The target is an Rv3235 family protein from Nocardiaceae, and the sequence shown may be only one domain of it. The binder is a nanobody, a single antibody domain that makes most of its contacts through three loops, CDR1 to CDR3. Nobody has measured binding here: the structures and the binding outcomes alike are computed predictions.

Target sequence: MTPGERQASDDAQRGAEHALRLILEVLDRRRATARLGGLFTPTVVESLKTLVNSQPPGQSLGTASLRRVHVSRCAKNSAEVFGTYARGPRIFAVAARLEYRKTARHSGWTVTSVRIR

Starting nanobody: QVQLQESGGGLVQPGGSLRLSCAASGSISSDALLGWYRQPPGKQREWVATIVEADFIFYADSVKGRFAISRDNAKNTVYLQMNDLKPEDTAVYYCNAYENGKSSWGQGTQVTVSS

This is the structural model for those sequences.
């Protein structure tokens, strides 16, 4: 792995960790979906609202604590992100898809899919 | 870095089944991310299925209910059972392992679904 590829990999890891942390904060009602900015597509924002209203699995066990984050760059403009998190003694998983998007108002990585297990 | 080798691809009719295998050169940690990706003709490589830390499985919407990912730790092998195959499943299929901040890819195996 070249130095440039190593730096890009480290940046993708930090970005993915940030995205997953925001998702968990929303699920724990510690962040309103309005505070997500343009980092999430409208479809994902609606999915997160639904998950919050249906009370995420294990919410009674405590606040989600992010454990591990894995980033798989399968293409230049997309990445699949997977993470595990703890609520008390139990472990759960979250998956997200990140796509690089450029619009008239903003460019950058956007979360286009979220799944919780 | 582990080396991965896919096998099991081939030509199959729509509705058919194939089982892909991905052999690893060494032991793969239970903390690893193991997955399958595919590259259809003329398109970018896209995600298919992943096992997260041996316990959690995710599928792309396009294959959910038709494909099943699994692993055999004793054989250091990951599998993709593909059922009810469709022409749009035609692609080169790649195995991927992510461990300790590093990603390893196989060389790919061709799957062609055609009448």
């Amino acid at each position: 792995m070249t130095p440039g590829e190593r730096q890009a990999s480290d940046d993708a890891q930090r970005g993915a960790e940030h995205a997953l942390r925001l998702i968990l904060e929303v699920l724990d009602r510690r962040r309103a979906t309005a505070r997500l900015g343009g980092l999430f597509t409208p479809t994902v924002v609606e999915s997160l609202k639904t998950l919050v209203n249906s009370q995420p699995p294990g919410q009674s066990l405590g606040t989600a604590s992010l454990r591990r984050v894995h980033v798989s760059r399968c293409a230049k403009n997309s990445a699949e992100v997977f993470g595990t998190y703890a609520r008390g003694p139990r472990i759960f998983a979250v998956a997200a898809r990140l796509e690089y998007r450029k619009t008239a108002r903003h460019s950058g990585w956007t979360v286009t899919s979220v799944r919780i297990r | 870095q582990v080396q991965l080798q896919e096998s099991g691809g081939g030509l199959v009719q729509p509705g058919g089944s194939l089982r892909l295998s991905c052999a690893a050169s060494g032991s793969i940690s239970s903390d690893a991310l193991l997955g399958w990706y595919r590259q259809p003709p003329g398109k970018q490589r896209e995600w298919v299925a992943t096992i997260v830390e041996a316990d959690f499985i995710f599928y792309a919407d396009s294959v959910k209910g038709r494909f099943a990912i699994s692993r055999d730790n004793a054989k250091n092998t990951v599998y993709l059972q593909m059922n009810d195959l469709k022409p749009e499943d035609t692609a080169v299929y790649y195995c991927n392992a992510y461990e300790n901040g590093k990603s390893s890819w196989g060389q790919g195996t061709q799957v062609t679904v055609s009448s």

Residues are numbered sequentially along each chain as shown, not by an antibody scheme.

The site lies on the target's strands, and its character changes from place to place. One stretch, R68 to A75, is mostly polar, with positive charge at R68 and R73. Beside it is a greasier patch made of F82, I91, F92, A93, V94 and A95, bordered by two more arginines, R115 and R117.

In the starting model, the binder's CDR1 residue D31 pairs with target R68. CDR2 does much of the work: E53 reaches R67, H70 and T84, while F56 and F58 cover the greasy patch. In CDR3, Y98 rests against H70 and V71. Framework residues W47 and D61 also take part, with D61 forming a salt bridge to R115.

## Trial 1: F56G

The CDR2 mutation F56G in the binder was predicted to leave binding to the target about as it was. F56 had lain against target residues T84, I91, F92 and A93, and G56 kept only slight contact with A93 and R117. The modelled pose shifted, and D31 and S29 picked up new polar contacts with R67 and R68 while E53 lost its salt bridge to R67. These gains may have offset the lost aromatic surface. The starting design stayed the current lead.

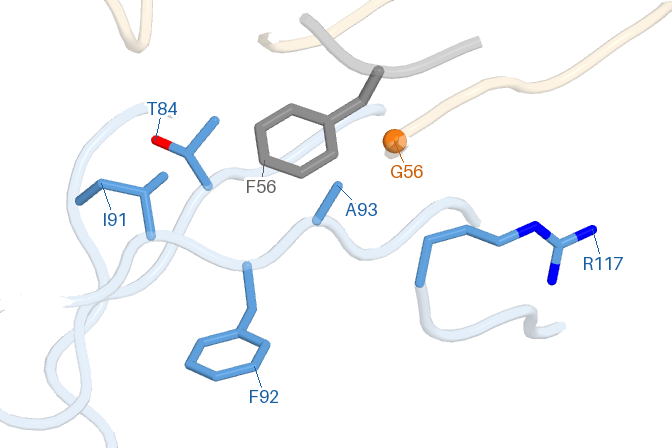
F56G in close-up, with the old side chain in gray, the new one in orange and target residues T84, I91, F92, A93 and R117 in blue. These views use one predicted model apiece and draw its polar contacts as dashes; the text goes by what most predictions agree on, which may be fewer bonds.

## Trial 2: F58N

F58N likely disfavors complex formation, and by a large margin. F58, also in CDR2, had packed against target residues F82, A93, V94, A95, R115 and R117. With N58, the modelling gave no placement of the binder that could be trusted, so no new contacts can be read. A small polar side chain is probably a poor replacement for an aromatic ring on such a greasy patch. The lead was unchanged.

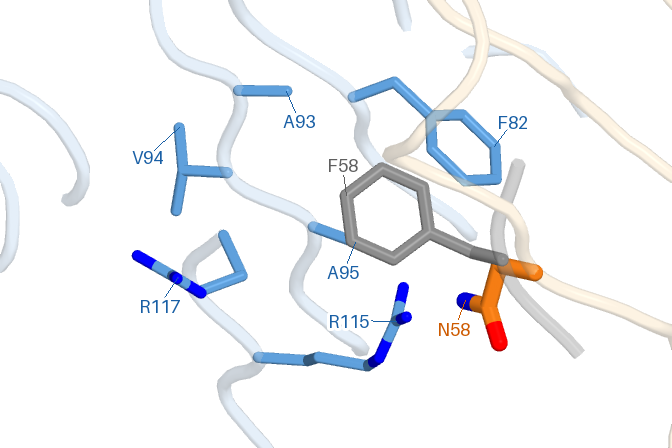
F58N in close-up, with target residues F82, A93, V94, A95, R115 and R117.

## Trial 3: Y98H

The interaction made by the Y98H variant was predicted to gain strength over the current lead. Y98, in CDR3, had touched target residues H70 and V71, and H98 kept only H70. Elsewhere, the binder's E53 gained a salt bridge with R68, which may have helped, though the contacts at position 98 itself don't explain the gain. Y98H was carried forward as the new lead.

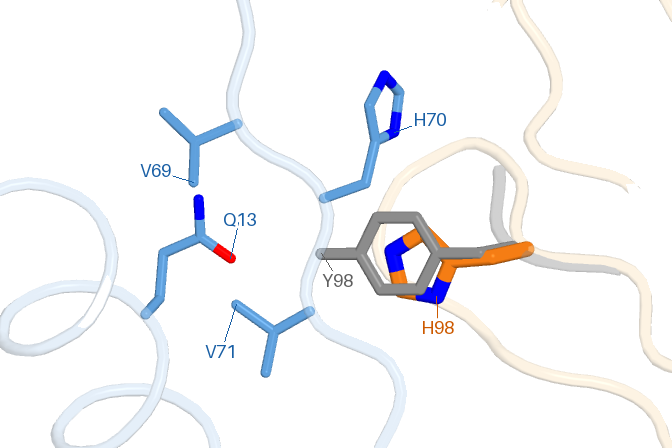
Y98H in close-up, with target residues Q13, V69, H70 and V71.

## Trial 4: E53Q

Predicted binding strength for the E53Q variant seems lower than for the current lead. In that lead, E53 in CDR2 formed salt bridges with target R67 and R68, hydrogen-bonded to H70 and T84, and packed against T84. Q53 kept only the packing. Glutamine is close to glutamate in size but has no charge, so the loss of attraction to the arginines is a likely reason. The mutation was dropped.

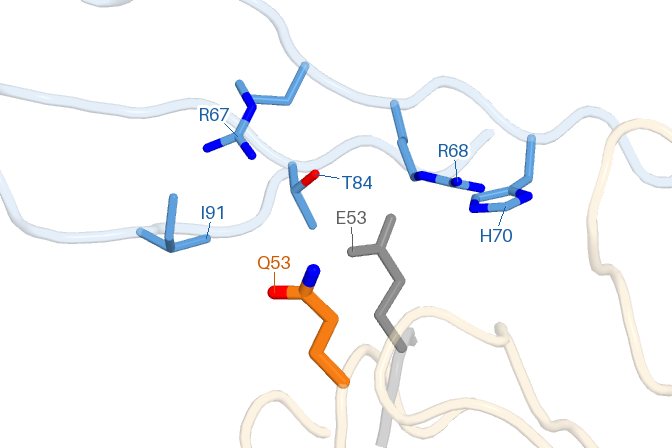
E53Q in close-up, with target residues R67, R68, H70, T84 and I91.

## Trial 5: F58Y

We evaluated F58Y, and this binder was predicted to bind much more weakly than the current lead. Tyrosine keeps the aromatic ring of F58 and adds a hydroxyl group. Even so, no reliable pose emerged to show where Y58 would sit relative to F82, the A93 to A95 stretch, R115 and R117. The added polar group may be unwelcome among these mostly nonpolar neighbors. F58 stayed.

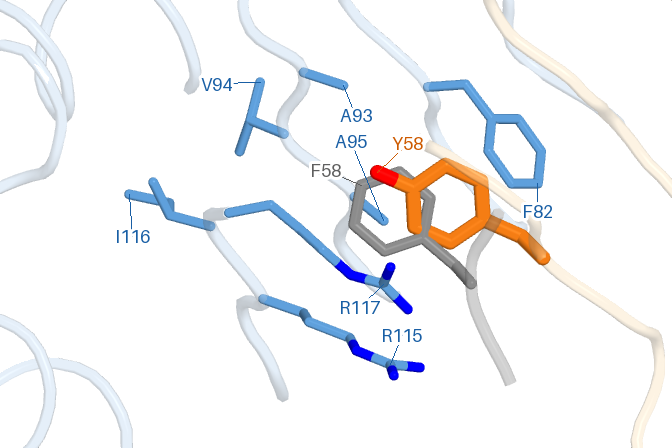
F58Y in close-up, with target residues F82, A93, V94, A95, R115, I116 and R117.

## Trial 6: F58V

The F58V variant should bind the target far less tightly than the current lead, according to the prediction. Valine is nonpolar, like phenylalanine, but smaller and without a ring. The model again failed to settle on a dependable arrangement. V58 probably covers too little of the surface that F58 had filled from F82 across to R117. The lead remained as it was.

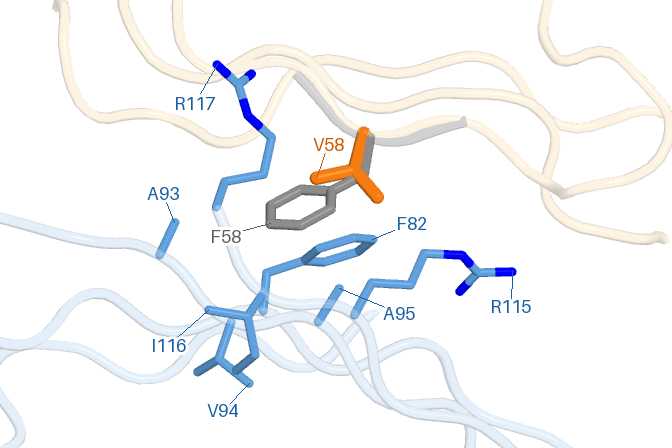
F58V in close-up, laid onto the earlier design's pose, with target residues F82, A93, V94, A95, R115, I116 and R117.

## Trial 7: F58W

The CDR2 mutation F58W in the binder was predicted to weaken binding to the target severely. This change went the other way in size, putting a larger aromatic side chain where F58 had packed against the same six target residues. No trustworthy pose came back. Tryptophan's extra bulk may not fit the space that phenylalanine occupied. The mutation was not kept.

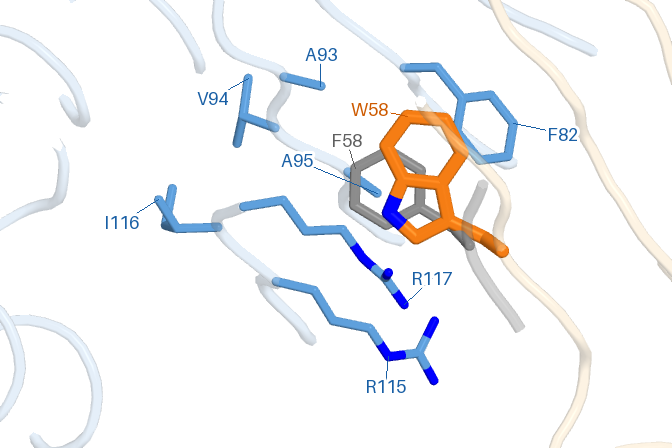
F58W in close-up, with target residues F82, A93, V94, A95, R115, I116 and R117.

## Trial 8: F58M

F58M likely disfavors complex formation, again strongly. Methionine is nonpolar and fairly large, but it is a flexible chain and not a flat ring. As with the other replacements here, the modelled complex was too uncertain to read contacts from. Grease alone does not seem to be enough at this position. F58 was retained.

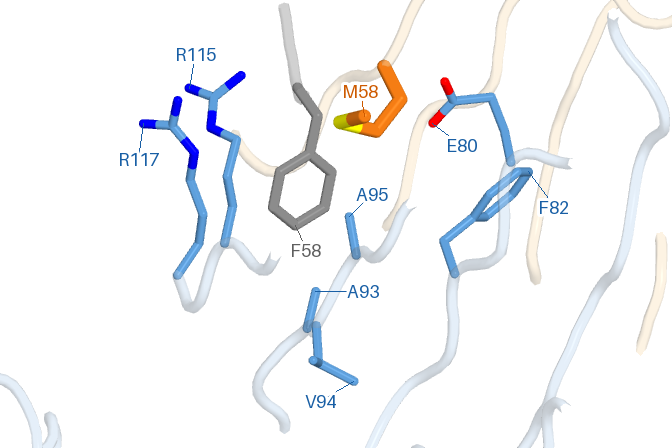
F58M in close-up, with target residues E80, F82, A93, V94, A95, R115 and R117.

## Trial 9: I57N

The interaction made by the I57N variant was predicted to lose a great deal of strength against the current lead. I57, between F56 and F58 in CDR2, had contributed a hydrogen bond from its backbone to target R117. N57 made only marginal contact with R117, and the binder's E53 also lost its hydrogen bonds to H70 and T84. Because contacts beyond position 57 went too, the polar side chain may have disturbed the loop around it. I57 stayed in place.

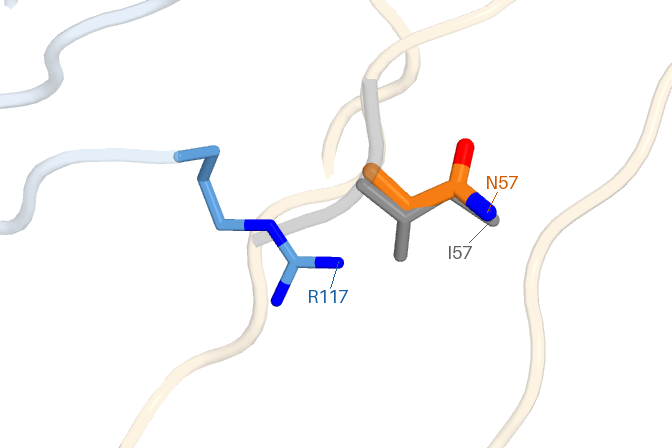
I57N in close-up, with target residue R117.

## Trial 10: D31E

Predicted binding strength for the D31E variant seems level with the current lead. D31, in CDR1, packed against target R68 and formed a salt bridge with it, and E31 did both as well. Glutamate is one carbon longer but carries the same negative charge, which probably accounts for the tie. With no gain, D31 was kept.

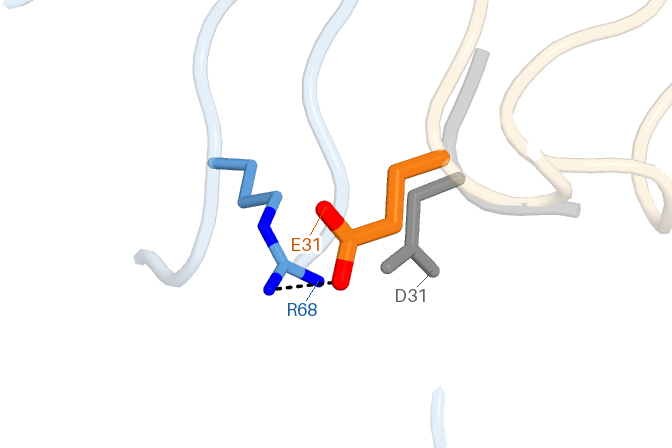
D31E in close-up, with target residue R68.

## Trial 11: S103N

We evaluated S103N, and this binder was predicted to bind more strongly than the current lead. S103, near the end of CDR3, had no steady contact with the target. N103 hydrogen-bonded to the backbone of V71 and to S72. The binder's N96 and H98 also gained hydrogen bonds, to S72 and H70, while E53 gave up its salt bridge with R68. Asparagine's longer polar side chain likely suits this polar strand. S103N joined Y98H in the new lead.

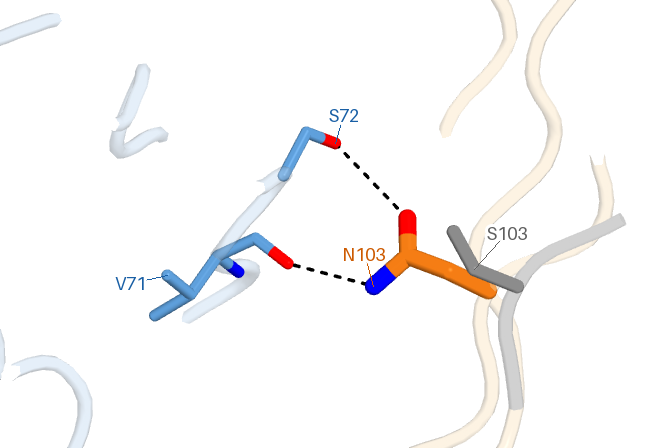
S103N in close-up, with target residues V71 and S72.

## Trial 12: D31F

The D31F variant should bind the target far less tightly than the current lead, the prediction suggests. It replaced the acid facing target R68 with a large, uncharged aromatic ring. That rules out the salt bridge, and the modelling produced no confident placement. Losing the charge is the likeliest problem, though the added bulk could also matter. D31 stayed.

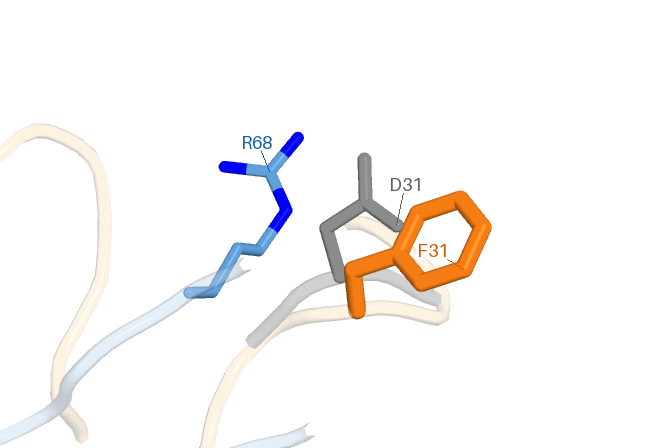
D31F in close-up, laid onto the earlier design's pose, with target residue R68.

## Trial 13: F58N

The CDR2 mutation F58N in the binder, tried again now that H98 and N103 were in place, was predicted to weaken binding to the target greatly. F58 still covered F82, A93 to A95, R115 and R117 in the lead, and N58 still gave no dependable pose. The new CDR3 residues evidently did not make up for a polar side chain here. The lead held.

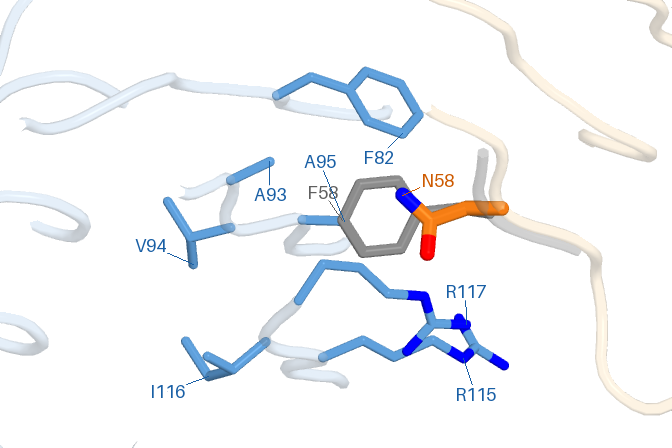
F58N in close-up, laid onto the earlier design's pose, with target residues F82, A93, V94, A95, R115, I116 and R117.

## Trial 14: G101Y

G101Y likely leaves complex formation unaffected. G101, in CDR3, had no steady contact with the target, while Y101 packed against target Q13, away from the main strands. One added contact at the edge apparently brought no clear benefit. G101 was kept.

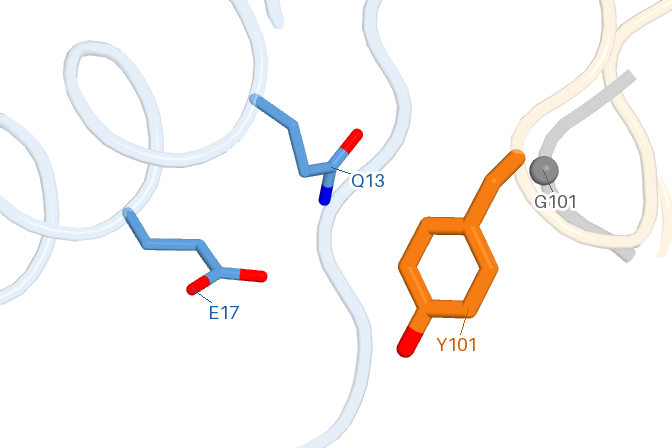
G101Y in close-up, with target residues Q13 and E17.

## Trial 15: F58Y

The interaction made by the F58Y variant, retested on the newer lead, was predicted to lose much of its strength. As before, Y58 differed from F58 by a single hydroxyl group, and no reliable pose was found. The same inference applies: a polar group seems badly placed on this patch. The mutation was set aside.

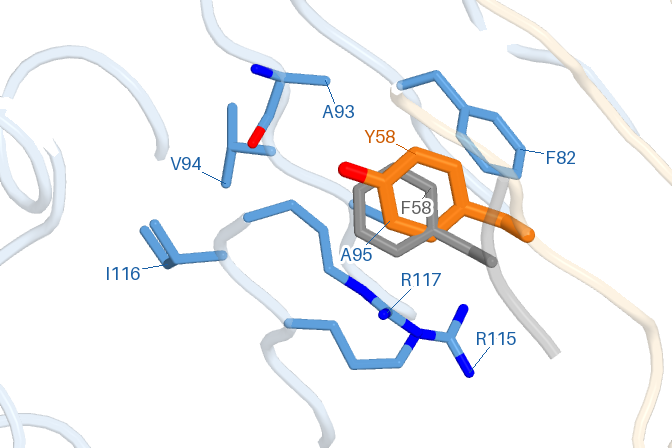
F58Y in close-up, with target residues F82, A93, V94, A95, R115, I116 and R117.

## Trial 16: L33A

Predicted binding strength for the L33A variant seems higher than for the current lead. L33, in CDR1, had packed against target H70 and F82, and A33 kept only H70. Elsewhere, the binder's R45 regained packing on C74, and N103 added packing on S72. The smaller side chain may have let its neighbors settle closer, but the contacts don't prove it. L33A was carried forward.

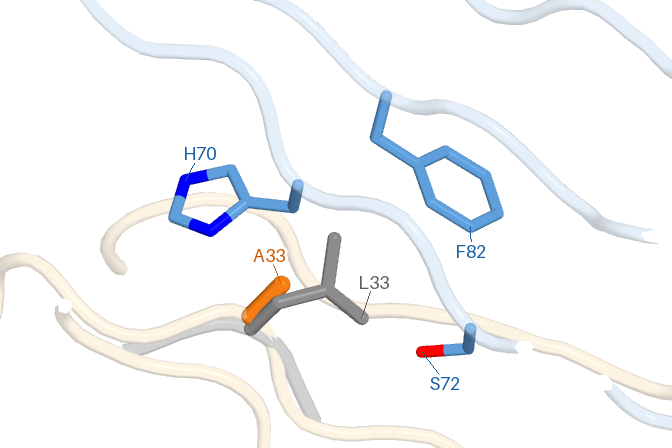
L33A in close-up, with target residues H70, S72 and F82.

## The final design and what this target wants

The overall best design carries Y98H, S103N and L33A, and is predicted to bind far better than the starting nanobody.

Final nanobody: QVQLQESGGGLVQPGGSLRLSCAASGSISSDAALGWYRQPPGKQREWVATIVEADFIFYADSVKGRFAISRDNAKNTVYLQMNDLKPEDTAVYYCNAHENGKNSWGQGTQVTVSS

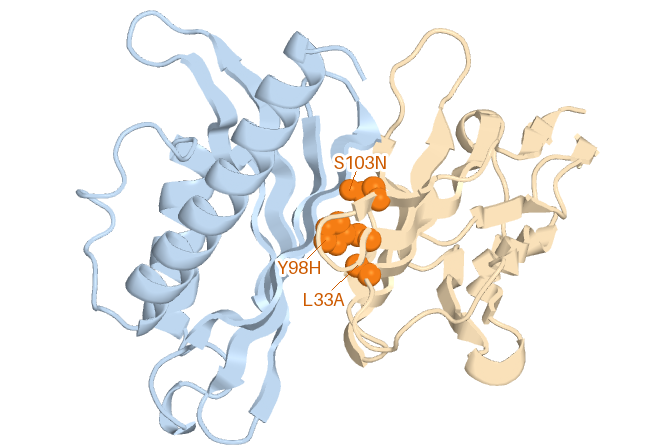
The whole final complex, with the target in pale blue, the binder in pale orange and the side chains that differ from the start as orange spheres.

The predictions favor a binder that matches the site's two characters. On the greasy patch, position 58 is the firmest requirement. It wants phenylalanine: asparagine, tyrosine, valine, tryptophan and methionine were all predicted to be far worse. Next to it, I57 is best left alone, at least not swapped for asparagine. F56 makes broad contact, yet glycine came out about even there, so that position looks more forgiving.

Facing the arginines, the binder wants negative charge. At position 31, aspartate and glutamate were predicted to do equally well and phenylalanine far worse. At position 53, glutamate was favored over glutamine, although its salt bridges came and went between models, so its hydrogen bonds to H70 and T84 may matter too. D61 faces R115 with the same charge logic, but it was never varied.

Along the polar strand, asparagine at 103 is favored for its hydrogen bonds to V71 and S72. Histidine at 98 and alanine at 33 are also favored, for reasons that are less clear; both show that a smaller side chain with fewer direct contacts can still come out ahead. What to avoid is any change of size or polarity at F58, loss of the acids at 31 and 53, and bulk added at the edge, as at 101, in the hope that contact alone will help.